Maturing a minibinder against a DUF1922 domain-containing protein

Target, a DUF1922 domain-containing protein from an unclassified Candidatus Bathyarchaeota: MYMVIVCYTCGRFLLAKVGQKTRRCPYCEARVVLEKARRVAYAKSAQEASNIIRTLKKSKTFPQQPSSHNQ
Starting minibinder, 80 residues: MSEKLRKVLKRILEEASEVESEEDRRLLNKVIVALLNRAIRENEGEGEPFSEEWMEYYIYNFEAEGYTEAAEVLKRALNQ

The two are predicted to dock like this:
């Protein structure tokens, strides 16, 4: 069982296993106490959690045009 | 430090220099630092030993965000 959380330091979506206590954010290196992080979804597999993250990012980031961010 | 950890770290160091994406290289450098800290703590008898599950955490997150080059380096290092 996996969960999608939000790193409360940098705001990135993170994939983590349910039952773990802490994880270091891969992007900002902040220590994330998983109990304290906002949980936005659960998934049965890492692949499903990844798909959820992609969907959430689409709904949160809005540039319809190719933004200055060229991916 | 375990031999597996040493081999994984060596492989990541060798391949990180060949990654074209600057952001993927930066992320790999963060993983390298995390592995070194883990090796230091393991030698001091503290913390958890290196595990495939620990590495898979980074692989899944990098793939979800589209850092494909970084994820592939980690996968190769884990399965060498």
């Amino acid at each position: 069982m996996y969960m999608v959380i939000v790193c409360y330091t940098c705001g990135r979506f993170l994939l983590a296993k349910v039952g773990q206590k802490t994880r270091r954010c891969p992007y900002c290196e902040a220590r994330v106490v998983l109990e304290k992080a906002r949980r936005v979804a659960y998934a049965k597999s890492a692949q499903e959690a990844s798909n959820i993250i992609r969907t959430l990012k689409k709904s949160k980031t809005f540039p319809q045009q190719p933004s200055s961010h060229n991916q | 430090m375990s031999e597996k950890l040493r081999k994984v770290l060596k492989r990541i160091l060798e391949e990180a220099s060949e990654v074209e994406s600057e952001e993927d290289r930066r992320l790999l450098n963060k993983v390298i630092v995390a592995l070194l800290n883990r090796a230091i703590r393991e030698n001091e008898g503290e913390g958890e030993p290196f595990s495939e599950e620990w590495m898979e955490y980074y692989i899944y997150n990098f793939e979800a965000e589209g850092y494909t080059e970084a994820a592939e380096v980690l996968k190769r290092a884990l399965n060498q």

All the structures and outcomes described here are computer predictions; nothing was measured at the bench.

The modelled site on the target combined strand residues (Tyr2, Arg12 to Lys17, Thr22 to Arg24, Glu29, Arg31), loop residues (Gln20, Pro26, Tyr27) and one face of a helix (Ala46 to Lys57). It was rich in positive charge, with an exposed aromatic patch at Pro26 and Tyr27. The binder met it mostly through its helix 3, residues 53 to 65, with help from helix 2. Binder Tyr58, Phe62 and Leu27 lay on the aromatic patch, Tyr60 and Ala64 faced the target helix, and Glu53 and Glu65 paired with target Lys17 and Lys57. Each mutant below was compared with the parent, meaning the best design up to that point.

The first mutant carried glutamine in place of Asn61 and leucine in place of Glu63, both on helix 3. It scored below the parent, which was kept. Asn61 had used its side chain to hydrogen-bond the backbone of target Leu15, and its own backbone to bond Tyr27. Gln61 kept both and added bonds to the Phe13 backbone and to Tyr27, while residue 63 only grazed the target before and after. Elsewhere, binder Tyr57 lost its bond to the Arg24 backbone and Tyr60 moved off Leu15. Those losses may have mattered, but the contacts do not settle it.

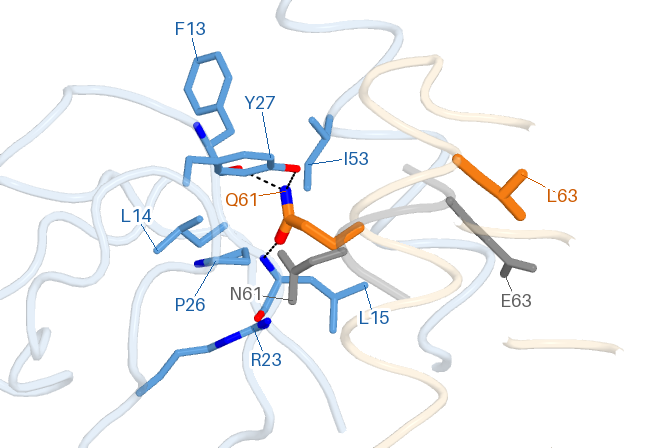
Glutamine in place of Asn61 and leucine in place of Glu63, near target Leu15, Tyr27 and Ile53, with the old side chains gray, the new ones orange and the target's residues blue. Dashes in these pictures mark polar contacts in a single prediction; only those that persist from model to model count as bonds in the text.

The next mutant combined lysine in place of Leu27, aspartate in place of Tyr57, leucine in place of Tyr60 and glutamine in place of Asn61. It was predicted to impair binding severely, and the parent stayed. Leu27 had rested on target Tyr27, Tyr57 on Arg23 and Pro26, and Tyr60 on Leu15 and Ala46. The model could not place the mutant reliably, so no new contacts can be read. Three of the four substitutions removed greasy or aromatic surface, a likely cost, though none can be singled out.

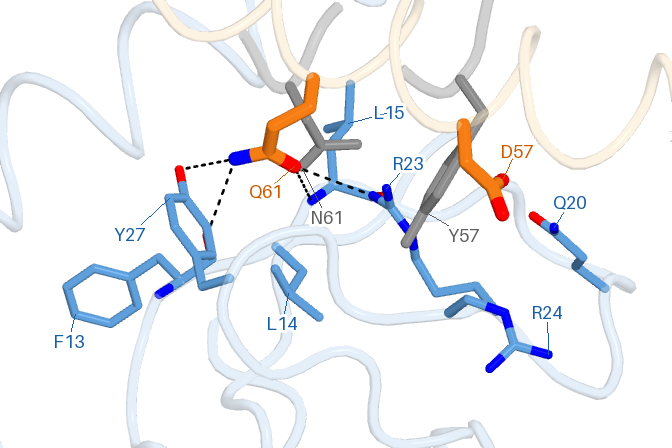
Glutamine in place of Asn61 and aspartate in place of Tyr57, near target Leu15, Arg23, Arg24 and Tyr27.

Leucine in place of Tyr58 and methionine in place of Phe62 came next, both on helix 3. This mutant scored far below the parent, which was retained. Tyr58 had lain against target Pro26, and Phe62 against Pro26 and Tyr27. No dependable pose emerged for the mutant. Since both replacements are hydrophobic, the inference is that this patch favors aromatic rings over greasy side chains in general.

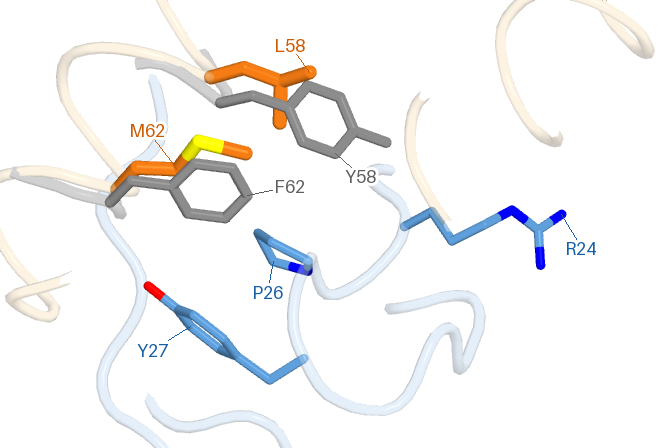
Leucine in place of Tyr58 and methionine in place of Phe62, laid onto the earlier design's pose beside target Arg24, Pro26 and Tyr27.

Another mutant had methionine in place of Tyr57 and aspartate in place of Glu65. It was predicted to improve binding and became the new parent. Tyr57 gave up its contacts with target Arg23, Arg24 and Pro26; Met57 instead lay against Tyr2, Leu15, Ala16 and Lys17. Asp65 kept the salt bridge to Lys57 and gained a hydrogen bond to Tyr27. Binder Glu53 also picked up a bond to Tyr2. A flexible, greasy side chain probably suits the strand surface at position 57, but the two substitutions were not tested apart.

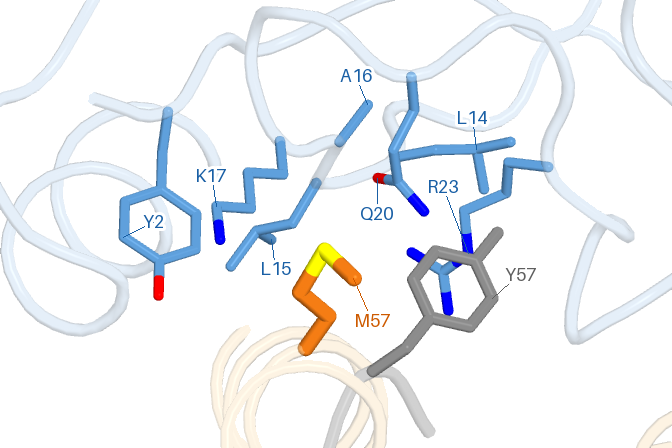
Methionine in place of Tyr57, near target Tyr2, Leu15, Ala16, Lys17 and Arg23.

From this parent, a mutant was built with glutamate in place of Val33 on helix 2 and tyrosine in place of Glu53 on helix 3. It scored below the parent, which was unchanged. Val33 had only skimmed target Arg24 and Glu29; Glu33 brought a negative charge close to Glu29. Glu53 had bonded Tyr2 and formed a salt bridge with Lys17. Tyr53 bonded Gln20 and the Lys17 backbone instead, but could not replace the salt bridge. Both changes look unfavorable on charge, and their shares cannot be separated.

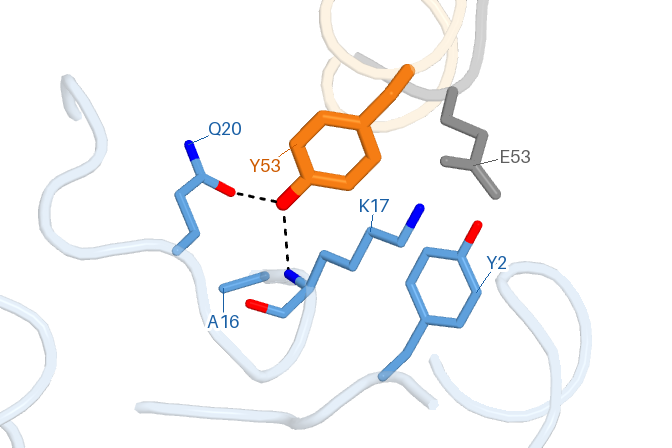
Tyrosine in place of Glu53, near target Tyr2, Ala16, Lys17 and Gln20.

The following mutant placed glutamate in place of Asn37 on helix 2 and tyrosine in place of Trp54 on helix 3. Binding was predicted to improve, and this mutant became the parent. Asn37 had scarcely met target Arg24, whereas Glu37 formed salt bridges with both Arg24 and Arg31. Residue 54 had no steady contact either way. Binder Lys30 gained a side-chain bond to the Tyr27 backbone, and Glu48 one to Gln20. Opposite charge at position 37 is the likeliest reason, though the change at 54 came with it.

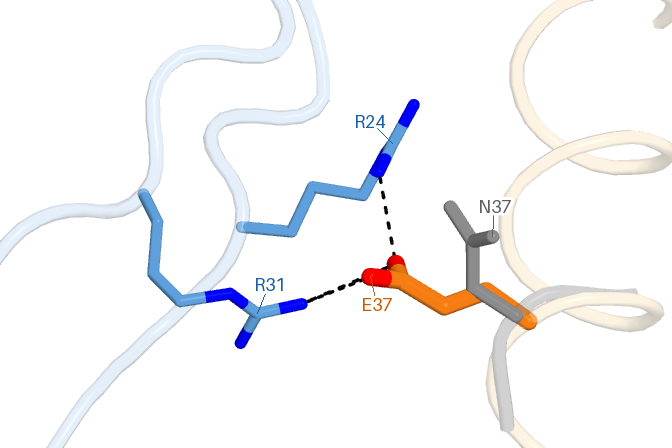
Glutamate in place of Asn37, near target Arg24 and Arg31.

Next came four substitutions: methionine in place of Lys30, isoleucine in place of Glu37, valine in place of Tyr58 and methionine in place of Phe62. The mutant scored far below the parent, which stayed. Lys30 had touched target Glu29 and bonded the Tyr27 backbone, Glu37 had held its two arginines, and Tyr58 and Phe62 had covered the aromatic patch. The model found no trustworthy placement for the replacements. Charge and aromatic surface were lost together, so the damage cannot be assigned to one position.

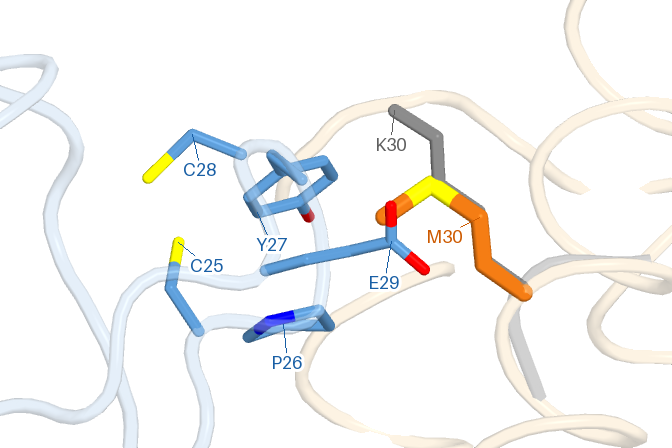
Methionine in place of Lys30, laid onto the earlier design's pose beside target Pro26, Tyr27 and Glu29.

A mutant with aspartate in place of Tyr58 and valine in place of Asn61 followed. It was predicted to impair binding, so the parent was kept. Asp58 still touched target Pro26 and gained a salt bridge with Arg23. Asn61's side chain had bonded the backbones of Phe13 and Leu15; Val61 kept only greasy contact with Leu14, Leu15 and Tyr27. Valine cannot make side-chain hydrogen bonds, which probably hurt, although the loss of the Tyr58 ring may have contributed.

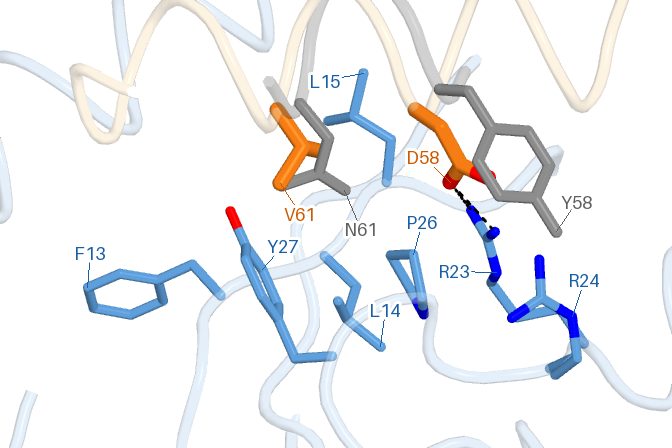
Valine in place of Asn61 and aspartate in place of Tyr58, near target Phe13, Leu15, Arg23 and Pro26.

Helix 2 was altered next, with tryptophan in place of Lys30 and aspartate in place of Glu37. The result scored far below the parent, which remained in place. Trp30 still lay against target Glu29 but lost the bond to the Tyr27 backbone, and Asp37 kept both salt bridges, to Arg24 and Arg31. Trading a positive charge beside Glu29 for a bulky neutral ring may have been costly. Even so, the contacts lost seem small for so large a drop.

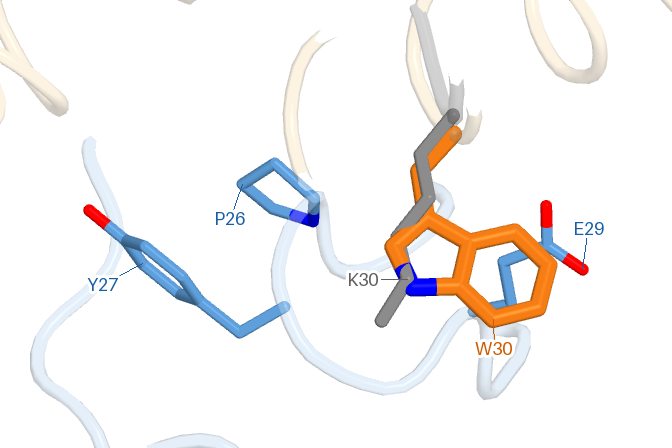
Tryptophan in place of Lys30, near target Pro26, Tyr27 and Glu29.

Another mutant had isoleucine in place of Lys30 and phenylalanine in place of Tyr67, which sits in the loop after helix 3. Binding was predicted to be much impaired, and the parent stood. Ile30 touched target Pro26 and Glu29 but could not bond the Tyr27 backbone. Phe67 still rested on Tyr27 yet lost the hydrogen bond to Arg12. Each substitution removed a polar contact, a plausible cause, with the split between them unknown.

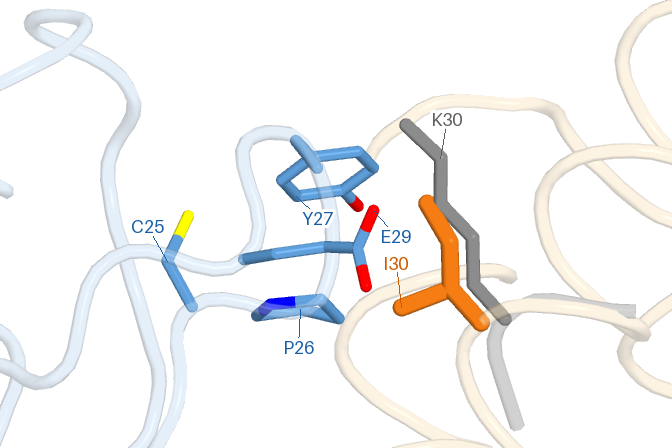
Isoleucine in place of Lys30, near target Pro26, Tyr27 and Glu29.

Proline in place of Glu48, in the loop before helix 3, was then paired with glycine in place of Ala64. The mutant scored level with the parent, which was not replaced. Pro48 lost the bond to target Gln20. Gly64 no longer lay against Ser50 and Ile53, but its backbone bonded Ser50. Binder Asn61 also gained bonds to Arg23 and Tyr27, which may have offset the losses.

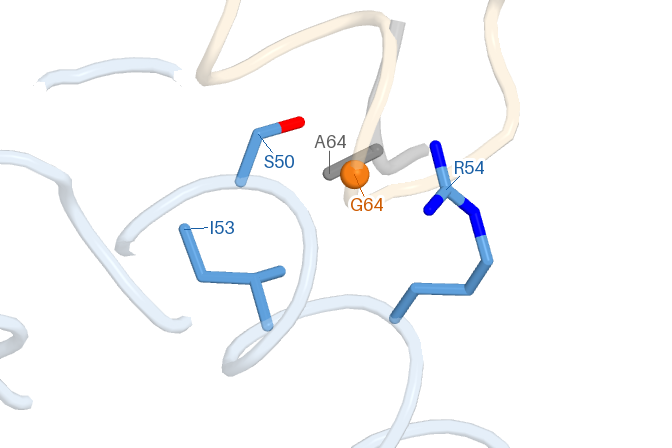
Glycine in place of Ala64, near target Ser50, Ile53 and Arg54.

The next mutant held lysine in place of Val33, aspartate in place of Ala34, arginine in place of Glu48 and valine in place of Asn61. It scored far below the parent, which was retained. Lys33 paired with target Glu29 but sat near the like charge of Arg24, while Asp34 made a salt bridge with Arg24. Arg48 merely brushed Gln20, and Val61 again lacked the side-chain bonds to Phe13 and Leu15. Glu37 also lost its pairing with Arg31. The new salt bridges evidently did not compensate in the prediction, but no single culprit can be named.

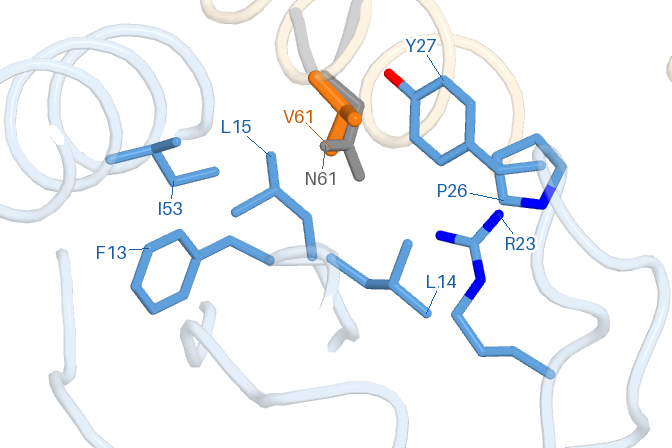
Valine in place of Asn61, near target Phe13, Leu14, Leu15 and Tyr27.

A further mutant combined arginine in place of Glu44, glutamine in place of Asn61, leucine in place of Glu63 and tyrosine in place of Thr68. Binding was predicted to improve, and this became the parent. Gln61 kept its side-chain bonds to the backbones of target Phe13 and Leu15 and spread over Leu14, Leu15, Pro26 and Tyr27, though the bond from its own backbone to Tyr27 was gone. At position 63, the backbone now bonded Arg54. Residues 44 and 68 had no steady contact. The 61 and 63 pair had scored lower in the original parent, so either the altered surroundings or the two added substitutions may have made the difference.

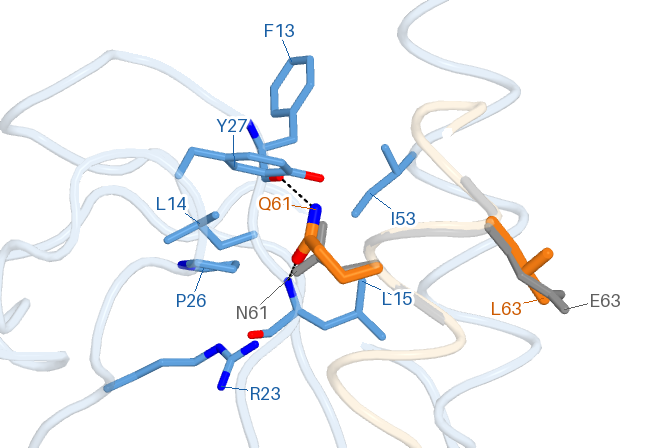
Glutamine in place of Asn61 and leucine in place of Glu63, near target Phe13, Leu15, Pro26 and Tyr27.

Leucine in place of Tyr60 and leucine in place of Phe62 were tried on this parent. The mutant scored far lower, and the parent stayed. Leu60 kept the contacts of Tyr60 with target Ala46, Gln47 and Ser50. Leu62, however, only grazed Tyr27 and no longer reached Pro26. Loss of the ring at 62 is the more visible cost, but the loss of the ring at 60 cannot be excluded.

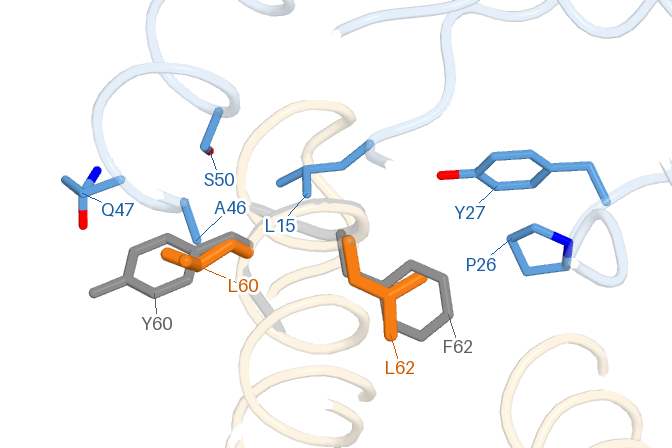
Leucine in place of Tyr60 and leucine in place of Phe62, near target Pro26, Tyr27, Ala46 and Ser50.

Two helix 2 positions came next, with glutamine in place of Asp24 and histidine in place of Asn29. The mutant scored about the same as the parent, which was kept. Neither residue had a steady target contact before or after, which fits the flat result. Binder Phe62 did lose its contact with target Pro26, without a visible penalty.

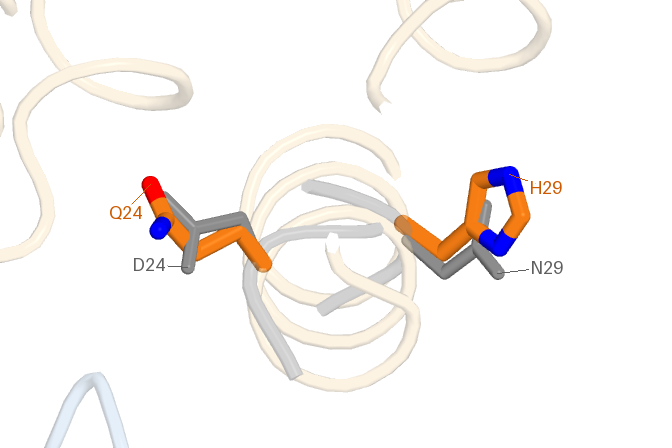
Glutamine in place of Asp24 and histidine in place of Asn29, with no target residue close enough to be drawn.

Histidine in place of Asn29 appeared again, this time with valine in place of Ile12 on helix 1. Predicted binding was essentially unchanged, and the parent remained. Both positions lay away from the target, and valine is a modest trim of isoleucine, so little change at the interface would be expected.

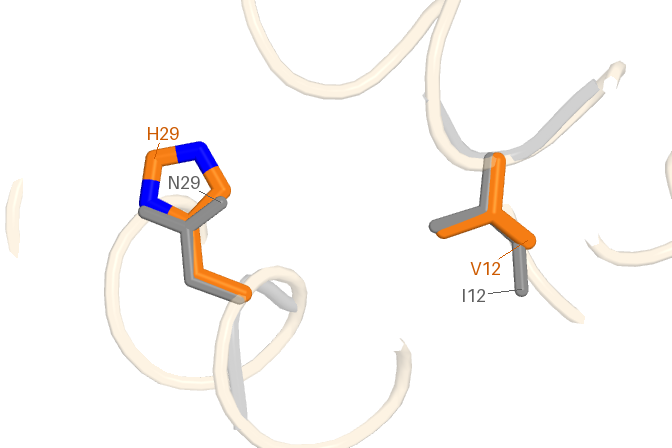
Valine in place of Ile12 and histidine in place of Asn29, with no target residue close enough to be drawn.

Four contact positions were then changed: glutamine in place of Glu37, arginine in place of Glu53, asparagine in place of Ala64 and lysine in place of Asp65. The mutant was predicted to impair binding severely, leaving the parent in place. Glu37, Glu53 and Asp65 had paired with target Arg24 and Arg31, Lys17, and Lys57 respectively. No reliable pose was obtained. Removing three negative charges, and putting positive ones in two of their places, likely set the binder against a positively charged surface.

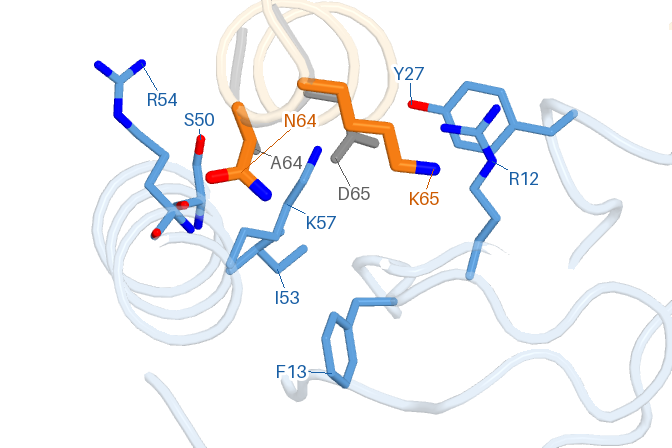
Lysine in place of Asp65 and asparagine in place of Ala64, laid onto the earlier design's pose beside target Tyr27, Ser50, Ile53 and Lys57.

Another fourfold mutant had tyrosine in place of Lys30, asparagine in place of Glu37, tyrosine in place of Glu48 and glutamate in place of Leu63. It scored below the parent, which was unchanged. Tyr30 touched target Arg24, Pro26 and Glu29 but lost the bond to the Tyr27 backbone. Asn37 and Tyr48 made no steady contact, and position 63 lost its backbone bond to Arg54. The missing salt bridges at 37 are a likely part of the cost, not a proven one.

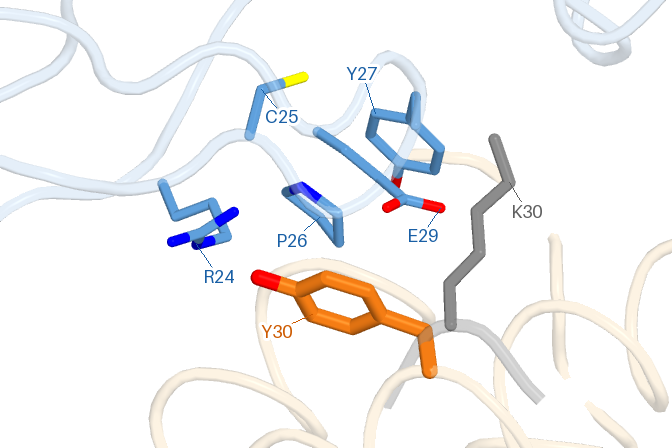
Tyrosine in place of Lys30, near target Arg24, Pro26, Tyr27 and Glu29.

Phenylalanine in place of Leu27 was joined with arginine in place of Lys30, both on helix 2. This mutant scored far below the parent, which was kept. Phe27 still lay on target Tyr27, and Arg30 preserved the bond to the Tyr27 backbone while adding a salt bridge with Glu29. Met57 did lose touch with Tyr2 and Lys17. The local contacts do not explain so large a drop; the bulk of the new side chains is only a possibility.

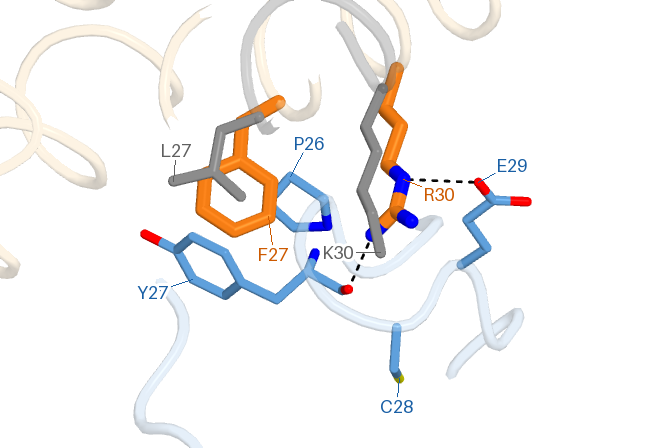
Arginine in place of Lys30 and phenylalanine in place of Leu27, near target Pro26, Tyr27 and Glu29.

The best design was therefore the mutant that brought in Arg44, Gln61, Leu63 and Tyr68, on top of the earlier Met57, Asp65, Glu37 and Tyr54. It was predicted to bind far better than the start.

Final design: MSEKLRKVLKRILEEASEVESEEDRRLLNKVIVALLERAIRENRGEGEPFSEEYMEMYIYQFLADGYYEAAEVLKRALNQ

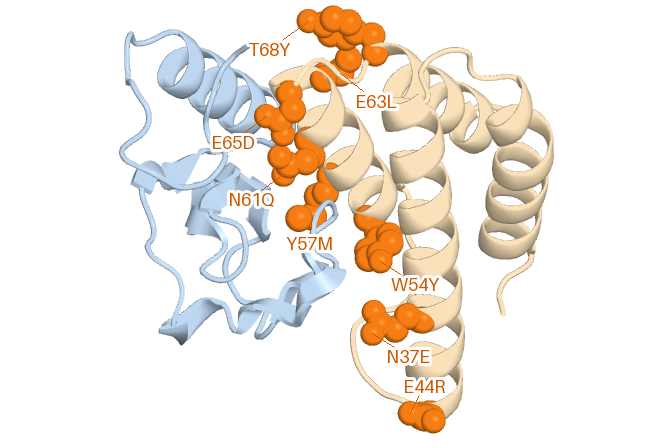
The whole final complex, with the target pale blue, the binder pale orange and the side chains that differ from the start shown as orange spheres.

Taken together, the predictions favor a binder that answers this target's positive charge with acids. Glutamate at 37 for Arg24 and Arg31, glutamate at 53 for Lys17 and aspartate at 65 for Lys57 all belong to the best design, and every mutant that neutralized or reversed one of them scored lower, always alongside other changes. Pro26 and Tyr27 appear to want aromatic cover from Tyr58 and Phe62: leucine, methionine, valine and aspartate appeared there only in mutants that lost ground. Tyr60 is also best kept, with less certainty.

At position 57, methionine seems to suit the strand around Tyr2 and Lys17. Position 61 needs a side chain that can hydrogen-bond the backbones of Phe13 and Leu15; valine fared poorly twice, and glutamine's value depended on its context. Leu27 and Lys30 are safest left alone, since every mutant changing either scored lower, even when the contacts looked sound. Tyr67, with its bond to Arg12, also merits keeping, on the strength of one paired test.

Positions 12, 24 and 29, away from the target, tolerated the changes tried. Positions 48 and 64 tolerated proline and glycine together, though other replacements there appeared in weaker mutants. What to avoid is extra positive charge facing the arginines and lysines, acid beside Glu29, and the loss of aromatic rings over Pro26 and Tyr27.